Q: The target is the lipid A acyltransferase PagP: AAETTSNPCSRWISFLKPVCQRIHQTWTEGHDDMYFSGYAWHNRYVYSNEKIKSYNETAWGGGLGKSLFDEKGNWHGLYAIAFLDSHRHLEPAVGYAYLKTASVNKDLKAGLGYSVLVTSRVDYDNVPIPGALPWAALFYKRITIAATYIPGSSREGHENGNVLYMLGKISL
The starting minibinder is: DEEDEAELRAALIIASSLKIAVKKKSGLDPEFVRKVKESADKIEEAVEKGDVEGAKSAYQEAIAILIEYALNN

The predicted pose of the binder on its target:
């Protein structure tokens, strides 16, 4: 697609402009990423064994993204992925993640933060569902292993969420 | 069947992502690009045959190629 270098953030509310500018920077200057989904661990302390056997935990899928480490060494990522959910329906998600990082050694960084995203589910007629989820990750050279926890709702805590979702990423 | 269709759609998204990723990026080692494209083609061929196991095998091959790249570059 054709791209312009205009400043799309000029009309944003003043206190949101830095966030918009960082997203724009990630899109235009970020490294190309390839995402792989891996495993969806349903919380054994919440769900019965029978329930877990009914769920799909092999969360097959993939996607693409853009990411960078900022001047403080913290990680910013934009992603568009699609993966099989607990009921083997393909669930797309588009989002932005911010992780504060610390170096464990010269090749390994650890990160903790969150992602904001929009997803859709067939169960809800594919309407957009916004969300925010905690993320943790390990960065080793061009490889990232990330995990996010999808909490249960207060109304549906035994039937939805309570899943530790793990995925991989390779930076090109 | 319905379960296979979901797996095959996921496989097709993976194959498309692989091809887009290596096509848009300049400066990649041509041999790496060739290997990734070959793996993506194998995934697509398996999808055309309805062969979920073949698609998973080709996906694993693609992951191995990407990991080797990531560790050596």
């Amino acid at each position: 697609a054709a791209e312009t270098t205009s400043n799309p953030c000029s009309r944003w509310i003043s206190f949101l402009k830095p966030v918009c500018q960082r997203i724009h920077q990630t899109w235009t200057e970020g490294h190309d990423d390839m995402y792989f989904s891996g495993y969806a661990w349903h919380n054994r302390y919440v769900y019965s064994n029978e329930k877990i056997k009914s769920y799909n935990e092999t969360a097959w899928g993939g996607g693409l993204g853009k990411s960078l480490f900022d001047e403080k060494g913290n990680w910013h990522g934009l992603y568009a992925i699609a993966f099989l959910d607990s009921h083997r329906h393909l669930e797309p998600a588009v989002g932005y993640a911010y992780l504060k990082t610390a170096s464990v050694n010269k090749d390994l960084k650890a990160g903790l933060g969150y992602s904001v995203l929009v997803t859709s589910r067939v169960d809800y007629d594919n309407v957009p569902i916004p969300g925010a989820l905690p993320w943790a990750a390990l960065f080793y050279k061009r490889i990232t292993i990330a995990a996010t926890y999808i909490p249960g709702s207060s109304r549906e805590g035994h039937e939805n969420g309570n899943v530790l979702y793990m995925l991989g990423k390779i930076s090109l | 069947d319905e379960e296979d269709e979901a797996e095959l759609r996921a496989a097709l998204i993976i194959a498309s992502s692989l091809k887009i990723a290596v096509k848009k990026k300049s400066g990649l080692d041509p041999e790496f690009v060739r290997k990734v494209k070959e793996s993506a083609d194998k995934i697509e061929e398996a999808v055309e045959k309805g062969d979920v196991e073949g698609a998973k095998s080709a996906y694993q091959e693609a992951i191995a190629i990407l990991i080797e790249y990531a560790l050596n570059n």

A: All structures and binding effects here are computed predictions, not experimental findings.

Q: Does the mutant with E7V, L18T, I63H and N73Y show enhanced predicted affinity over the starting design, our first reference?

A: No, predicted affinity is diminished. In helix 1, binder E7 lies against target W60 and L84 and forms a salt bridge with R88; valine keeps only W60. The other three positions keep their partners, though any of the four mutations could contribute.

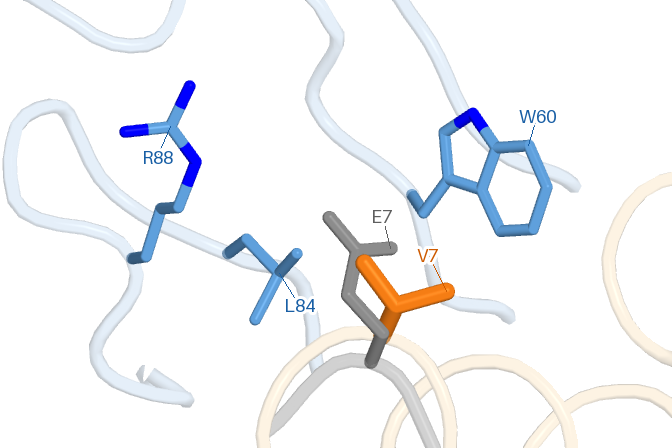
E7V near target W60, L84 and R88, with the old side chain gray, the new one orange and target residues blue. Only one of the repeated predictions is pictured each time, with dashes for its possible hydrogen bonds; only those that persist from model to model count as bonds in the text.

Q: With A6N and A21G, does the binder become less sticky?

A: No, it is predicted to become slightly stickier, and this mutant becomes the reference. Binder N6 hydrogen-bonds to the backbone of target R88, which alanine only grazes. Further along helix 1, glycine gives up alanine's packing against target M34. The new bond may outweigh that loss.

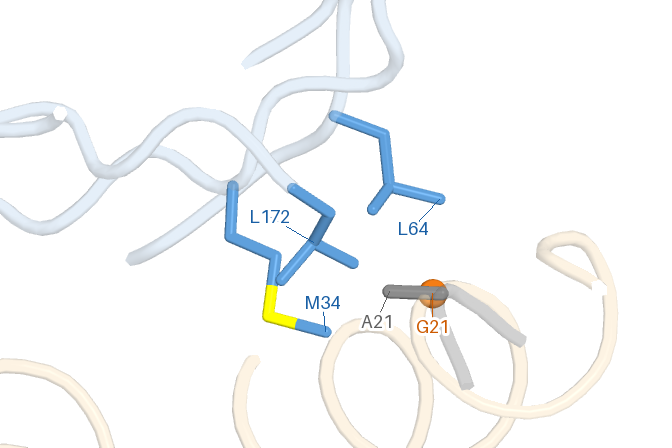
A21G near target M34, L64 and L172.

Q: Is the mutant with R9L and A11Y expected to bind less well than the reference?

A: Yes, weaker binding is predicted. Binder L9 gains contact with target L90, and Y11 stays on target W60. However, binder E3 loses its salt bridge to target R88, and binder K24 approaches the like-charged target K66, which may explain the decline.

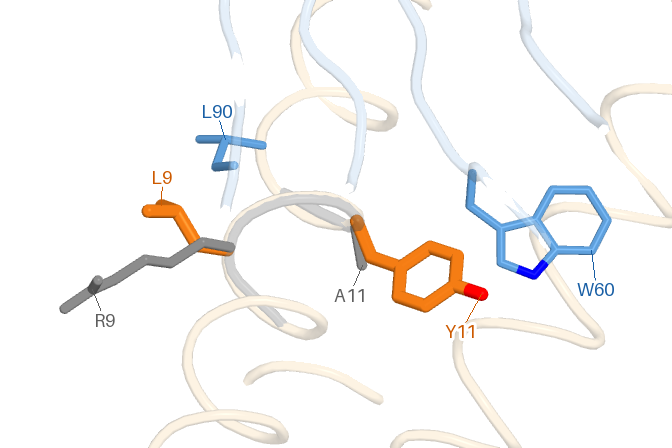
A11Y and R9L beside target W60 and L90.

Q: How is binding affected by E7Y and A10V?

A: It hardly is, in the prediction. Binder Y7 trades the salt bridge to target R88 and a hydrogen bond to W60 for a hydrogen bond to target N56. Binder V10 reaches target W60 as well as L84, but binder A11 and I14 leave that tryptophan.

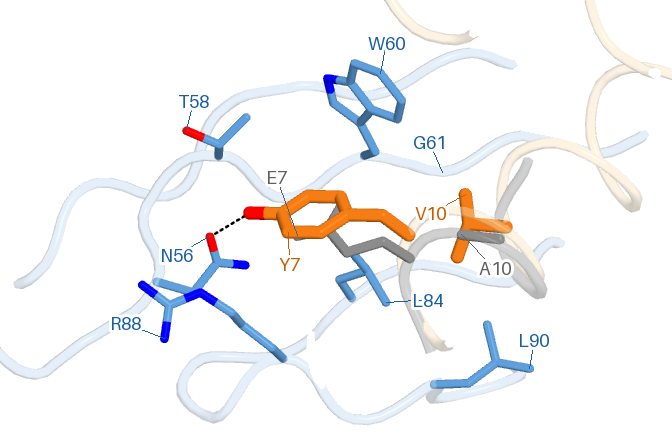
E7Y and A10V among target N56, W60, L84 and R88.

Q: Is E7N with L18Y a favourable change?

A: It is predicted to be neutral. Binder N7 largely withdraws from the target, while Y18, also in helix 1, settles against target M34 and hydrogen-bonds to the Y35 backbone. Gain and loss may cancel.

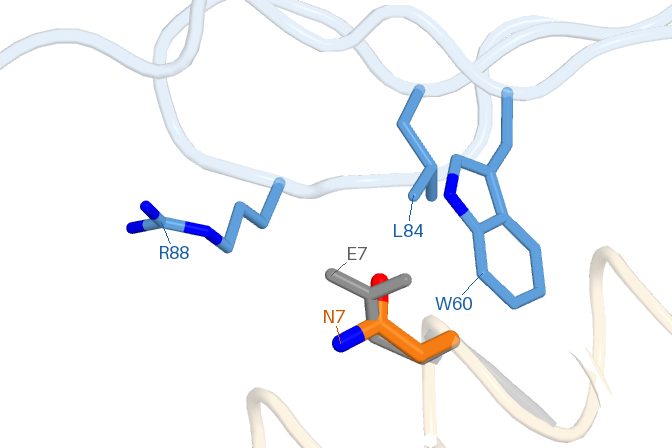
E7N near target W60, L84 and R88.

Q: How should the mutant with K25V, A55L, Y69A and L71F rank against the reference?

A: Far below it in predicted binding. In a binder loop, V25 loses lysine's hydrogen bond to the backbone of target L172. In helix 3, A69 abandons target R142 and L172, and F71 only brushes target Y140, where leucine rests on both Y140 and I143. Binder L55 gains contact with target W60, apparently too little to compensate.

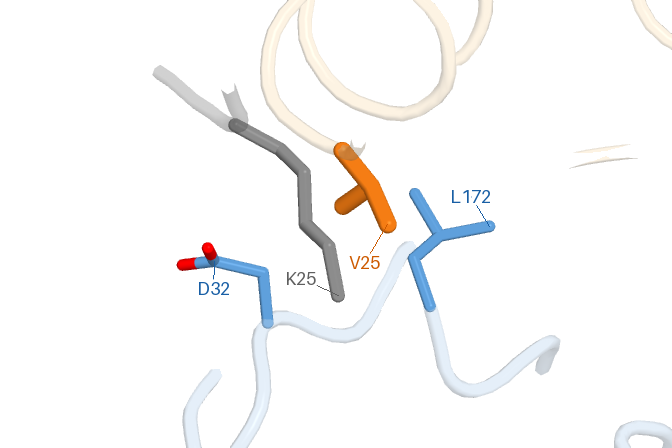
K25V beside target D32 and L172.

Q: Do E7Q, G54A, K56L and Y59N together enhance predicted affinity?

A: No, computed affinity is comparable. Binder Q7 still touches target W60 and R88, without the salt bridge. In helix 3, A54 makes no lasting contact and L56 stays on target W60. Binder N59 also keeps W60, but loses tyrosine's contact with target F36 and its hydrogen bonds to the S37 and G61 backbones.

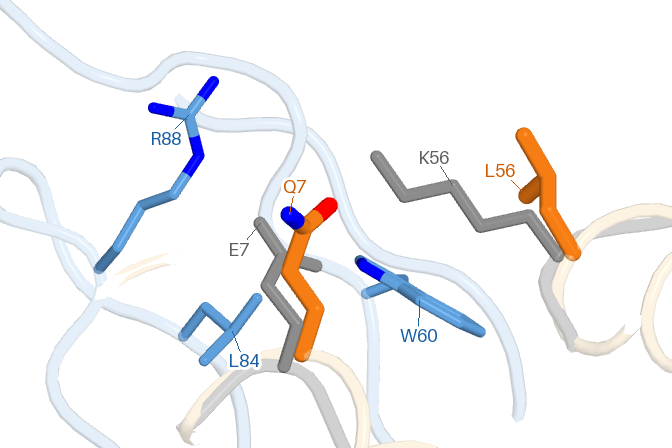
E7Q and K56L with target W60, L84 and R88.

Q: Is the binder less sticky with S17A and G21A?

A: No, it is modelled as about equally sticky. Binder A17 keeps serine's contacts with target G63 and L64 and adds M34, while A21, like glycine, only skims the surface. The serine hydroxyl seems dispensable.

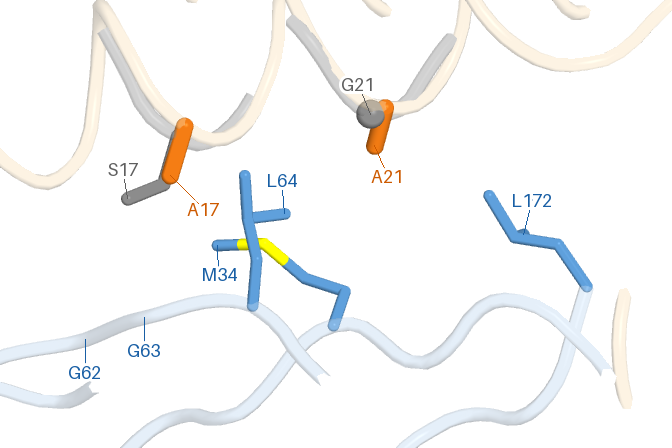
S17A and G21A near target M34, G63, L64 and L172.

Q: Should one expect A10Y with F32Y to bind less well than the reference?

A: Yes, far weaker binding is predicted. Binder A10 rests on target L84, whereas tyrosine spreads from W60 to L90 and hydrogen-bonds to the target backbone. Meanwhile, binder E3 and N6 lose their bonds to target R88, and Y32 in helix 2 loses phenylalanine's contact with target L172. The bulk at position 10 may displace its neighbours, although F32Y could share the blame.

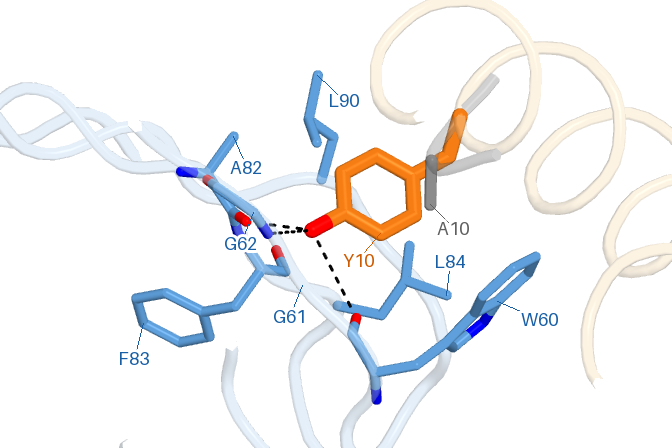
A10Y among target W60, G61, A82, F83, L84 and L90.

Q: How do A10F, I13Q, K24N and Y59T affect binding?

A: Very negatively, by prediction. Binder position 10 shifts from target L84 to W60, and position 13 leaves target A82 and L90 for G61. Binder N24 and T59 make no stable contact, so tyrosine's packing and hydrogen bonds vanish. Again a large ring at position 10 accompanies a large loss, though never as the sole mutation.

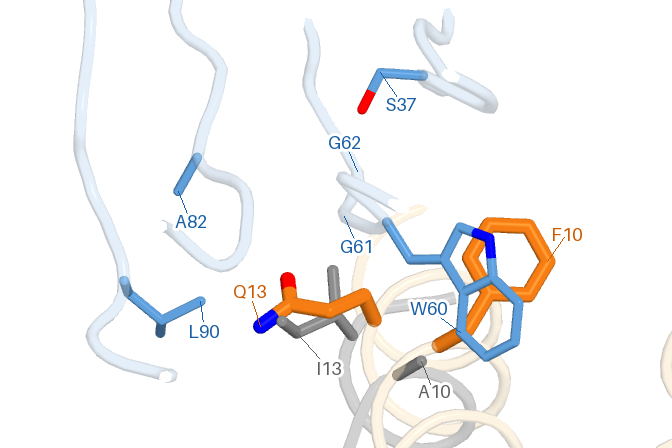
I13Q and A10F near target W60, G61, A82 and L90, with the old binder laid onto the new pose.

Q: Are G21K and K25M favourable together?

A: No, they are predicted to be unfavourable. Unlike glycine, binder K21 packs against target M34, L64 and L172 and forms a salt bridge with D32. Binder M25 loses the hydrogen bond to target L172, but that bond also disappears in some neutral mutants, so the contacts give no clear explanation.

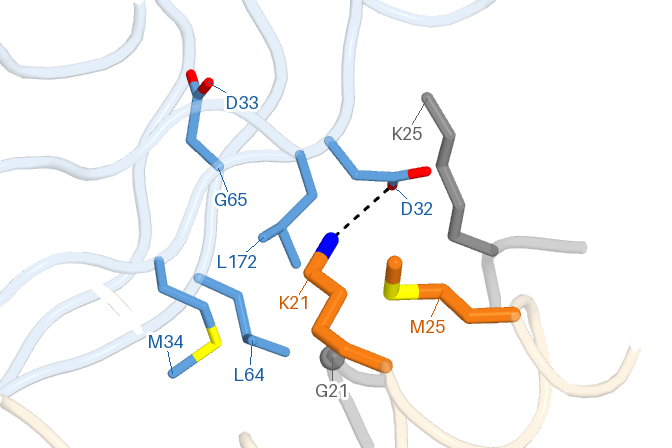
G21K and K25M beside target D32, M34, L64 and L172.

Q: Where does the mutant with E7H, Y59N, Q60Y and A70G rank?

A: Above the reference in predicted binding, so all four mutations carry forward. Binder H7 keeps target W60, L84 and R88 without a salt bridge. Binder N59 trades tyrosine's broad contacts for a hydrogen bond to target S37, and binder Y60 merely grazes target T58. Near the end of helix 3, G70 exchanges alanine's packing for a backbone-to-backbone hydrogen bond with target R142, perhaps because glycine allows a closer approach. No single mutation can be credited.

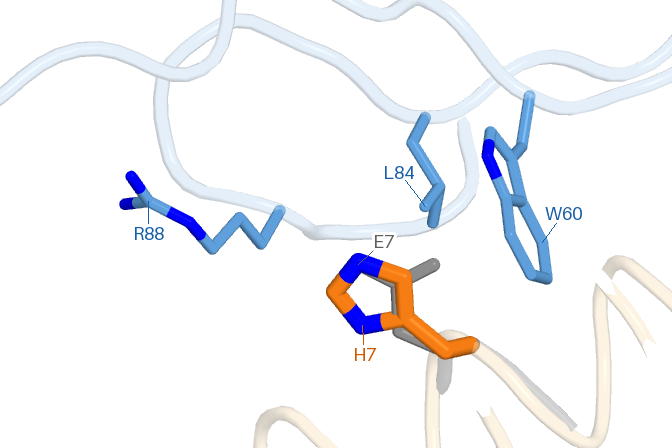
E7H near target W60, L84 and R88.

Q: Does adding A10V and K24I enhance predicted affinity over this new reference?

A: Yes, predicted affinity is enhanced, and both are kept. Binder V10 contacts target W60, F83 and L90, where alanine contacts W60 and L84, and binder A11 and I14 return to that tryptophan. Binder I24, like lysine, scarcely reaches target D32. Valine plausibly fills this hydrophobic patch without crowding it, but it is neutral alongside E7Y, so context or K24I may matter.

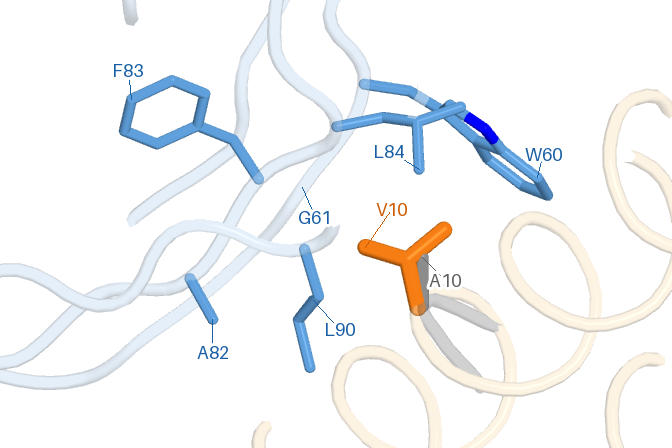
A10V among target W60, F83, L84 and L90.

Q: Do A11G and Y69W make the binder less sticky?

A: No, predicted stickiness is about equal. Binder G11 loses most of its contact with target W60, while binder W69 keeps target I170 and L172 and adds R142. The reference stands.

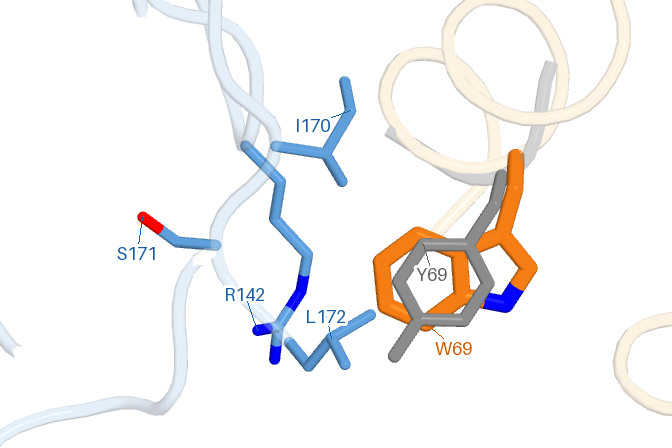
Y69W beside target R142, I170 and L172.

Q: Is the mutant with I14V and K56L expected to bind less well?

A: No, comparable binding is expected. The shorter binder V14 keeps target G61 but loses W60, while binder L56 leans on that tryptophan as lysine does.

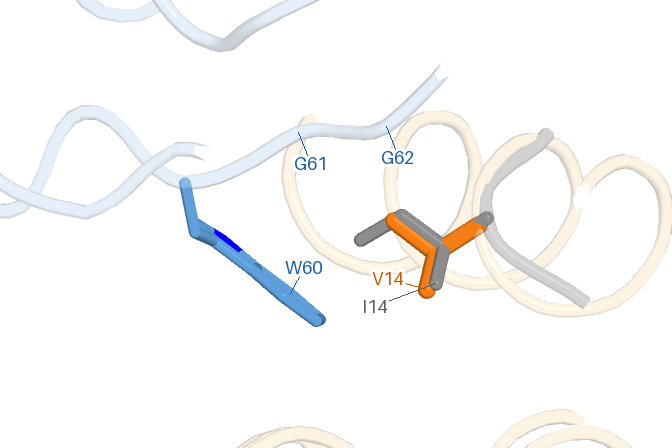
I14V near target W60, G61 and G62.

Q: How is binding affected by H7T and G21A?

A: Negatively, in the prediction. Binder T7 keeps target W60 and hydrogen-bonds to R88 but loses L84, while binder V10 slips off target F83 and L90. Binder A21 makes little contact. Since G21A is tolerated alongside S17A, threonine is the likelier cause.

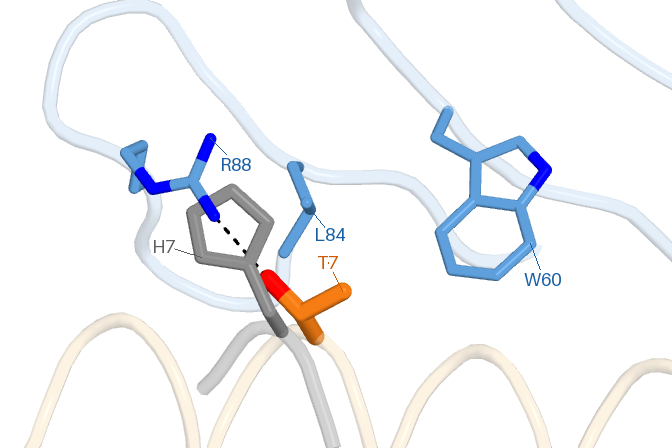
H7T near target W60, L84 and R88.

Q: Which design is best overall?

A: The one carrying A6N, E7H, A10V, A21G, K24I, Y59N, Q60Y and A70G. It is predicted to bind far better than the start, with a confidently modelled interface. Its sequence is: DEEDENHLRVALIIASSLKIGVKIKSGLDPEFVRKVKESADKIEEAVEKGDVEGAKSANYEAIAILIEYGLNN

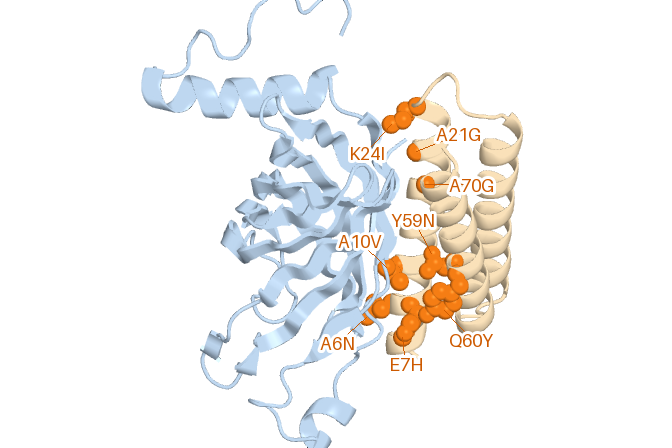
The final complex, with the target pale blue, the binder pale orange and mutated side chains as orange spheres.

Q: What does this target want from a binder?

A: The predictions favour mostly hydrophobic packing across the target's strands, with hydrogen bonds to its backbone at the edges. On helix 1, they favour asparagine at 6 to bond with target R88, histidine at 7 against target W60 and L84, and a compact valine at 10. Aliphatic side chains at 13, 14, 18 and 20 cover target L90, W60, M34 and L64, respectively.

On helix 3, they favour aliphatic residues at 63, 66, 67 and 71 over target F36, M34, I143 and Y140, and an aromatic at 69, which joins binder K25 and F32 around target L172. Glycine at 70 appears to suit backbone pairing with target R142.

The predictions argue against large rings at binder position 10, valine or threonine at 7, and stripping contacts from target L172, though each warning comes from combined mutations. A salt bridge at position 7 appears optional, and extra contacts at one residue do not guarantee better predicted binding.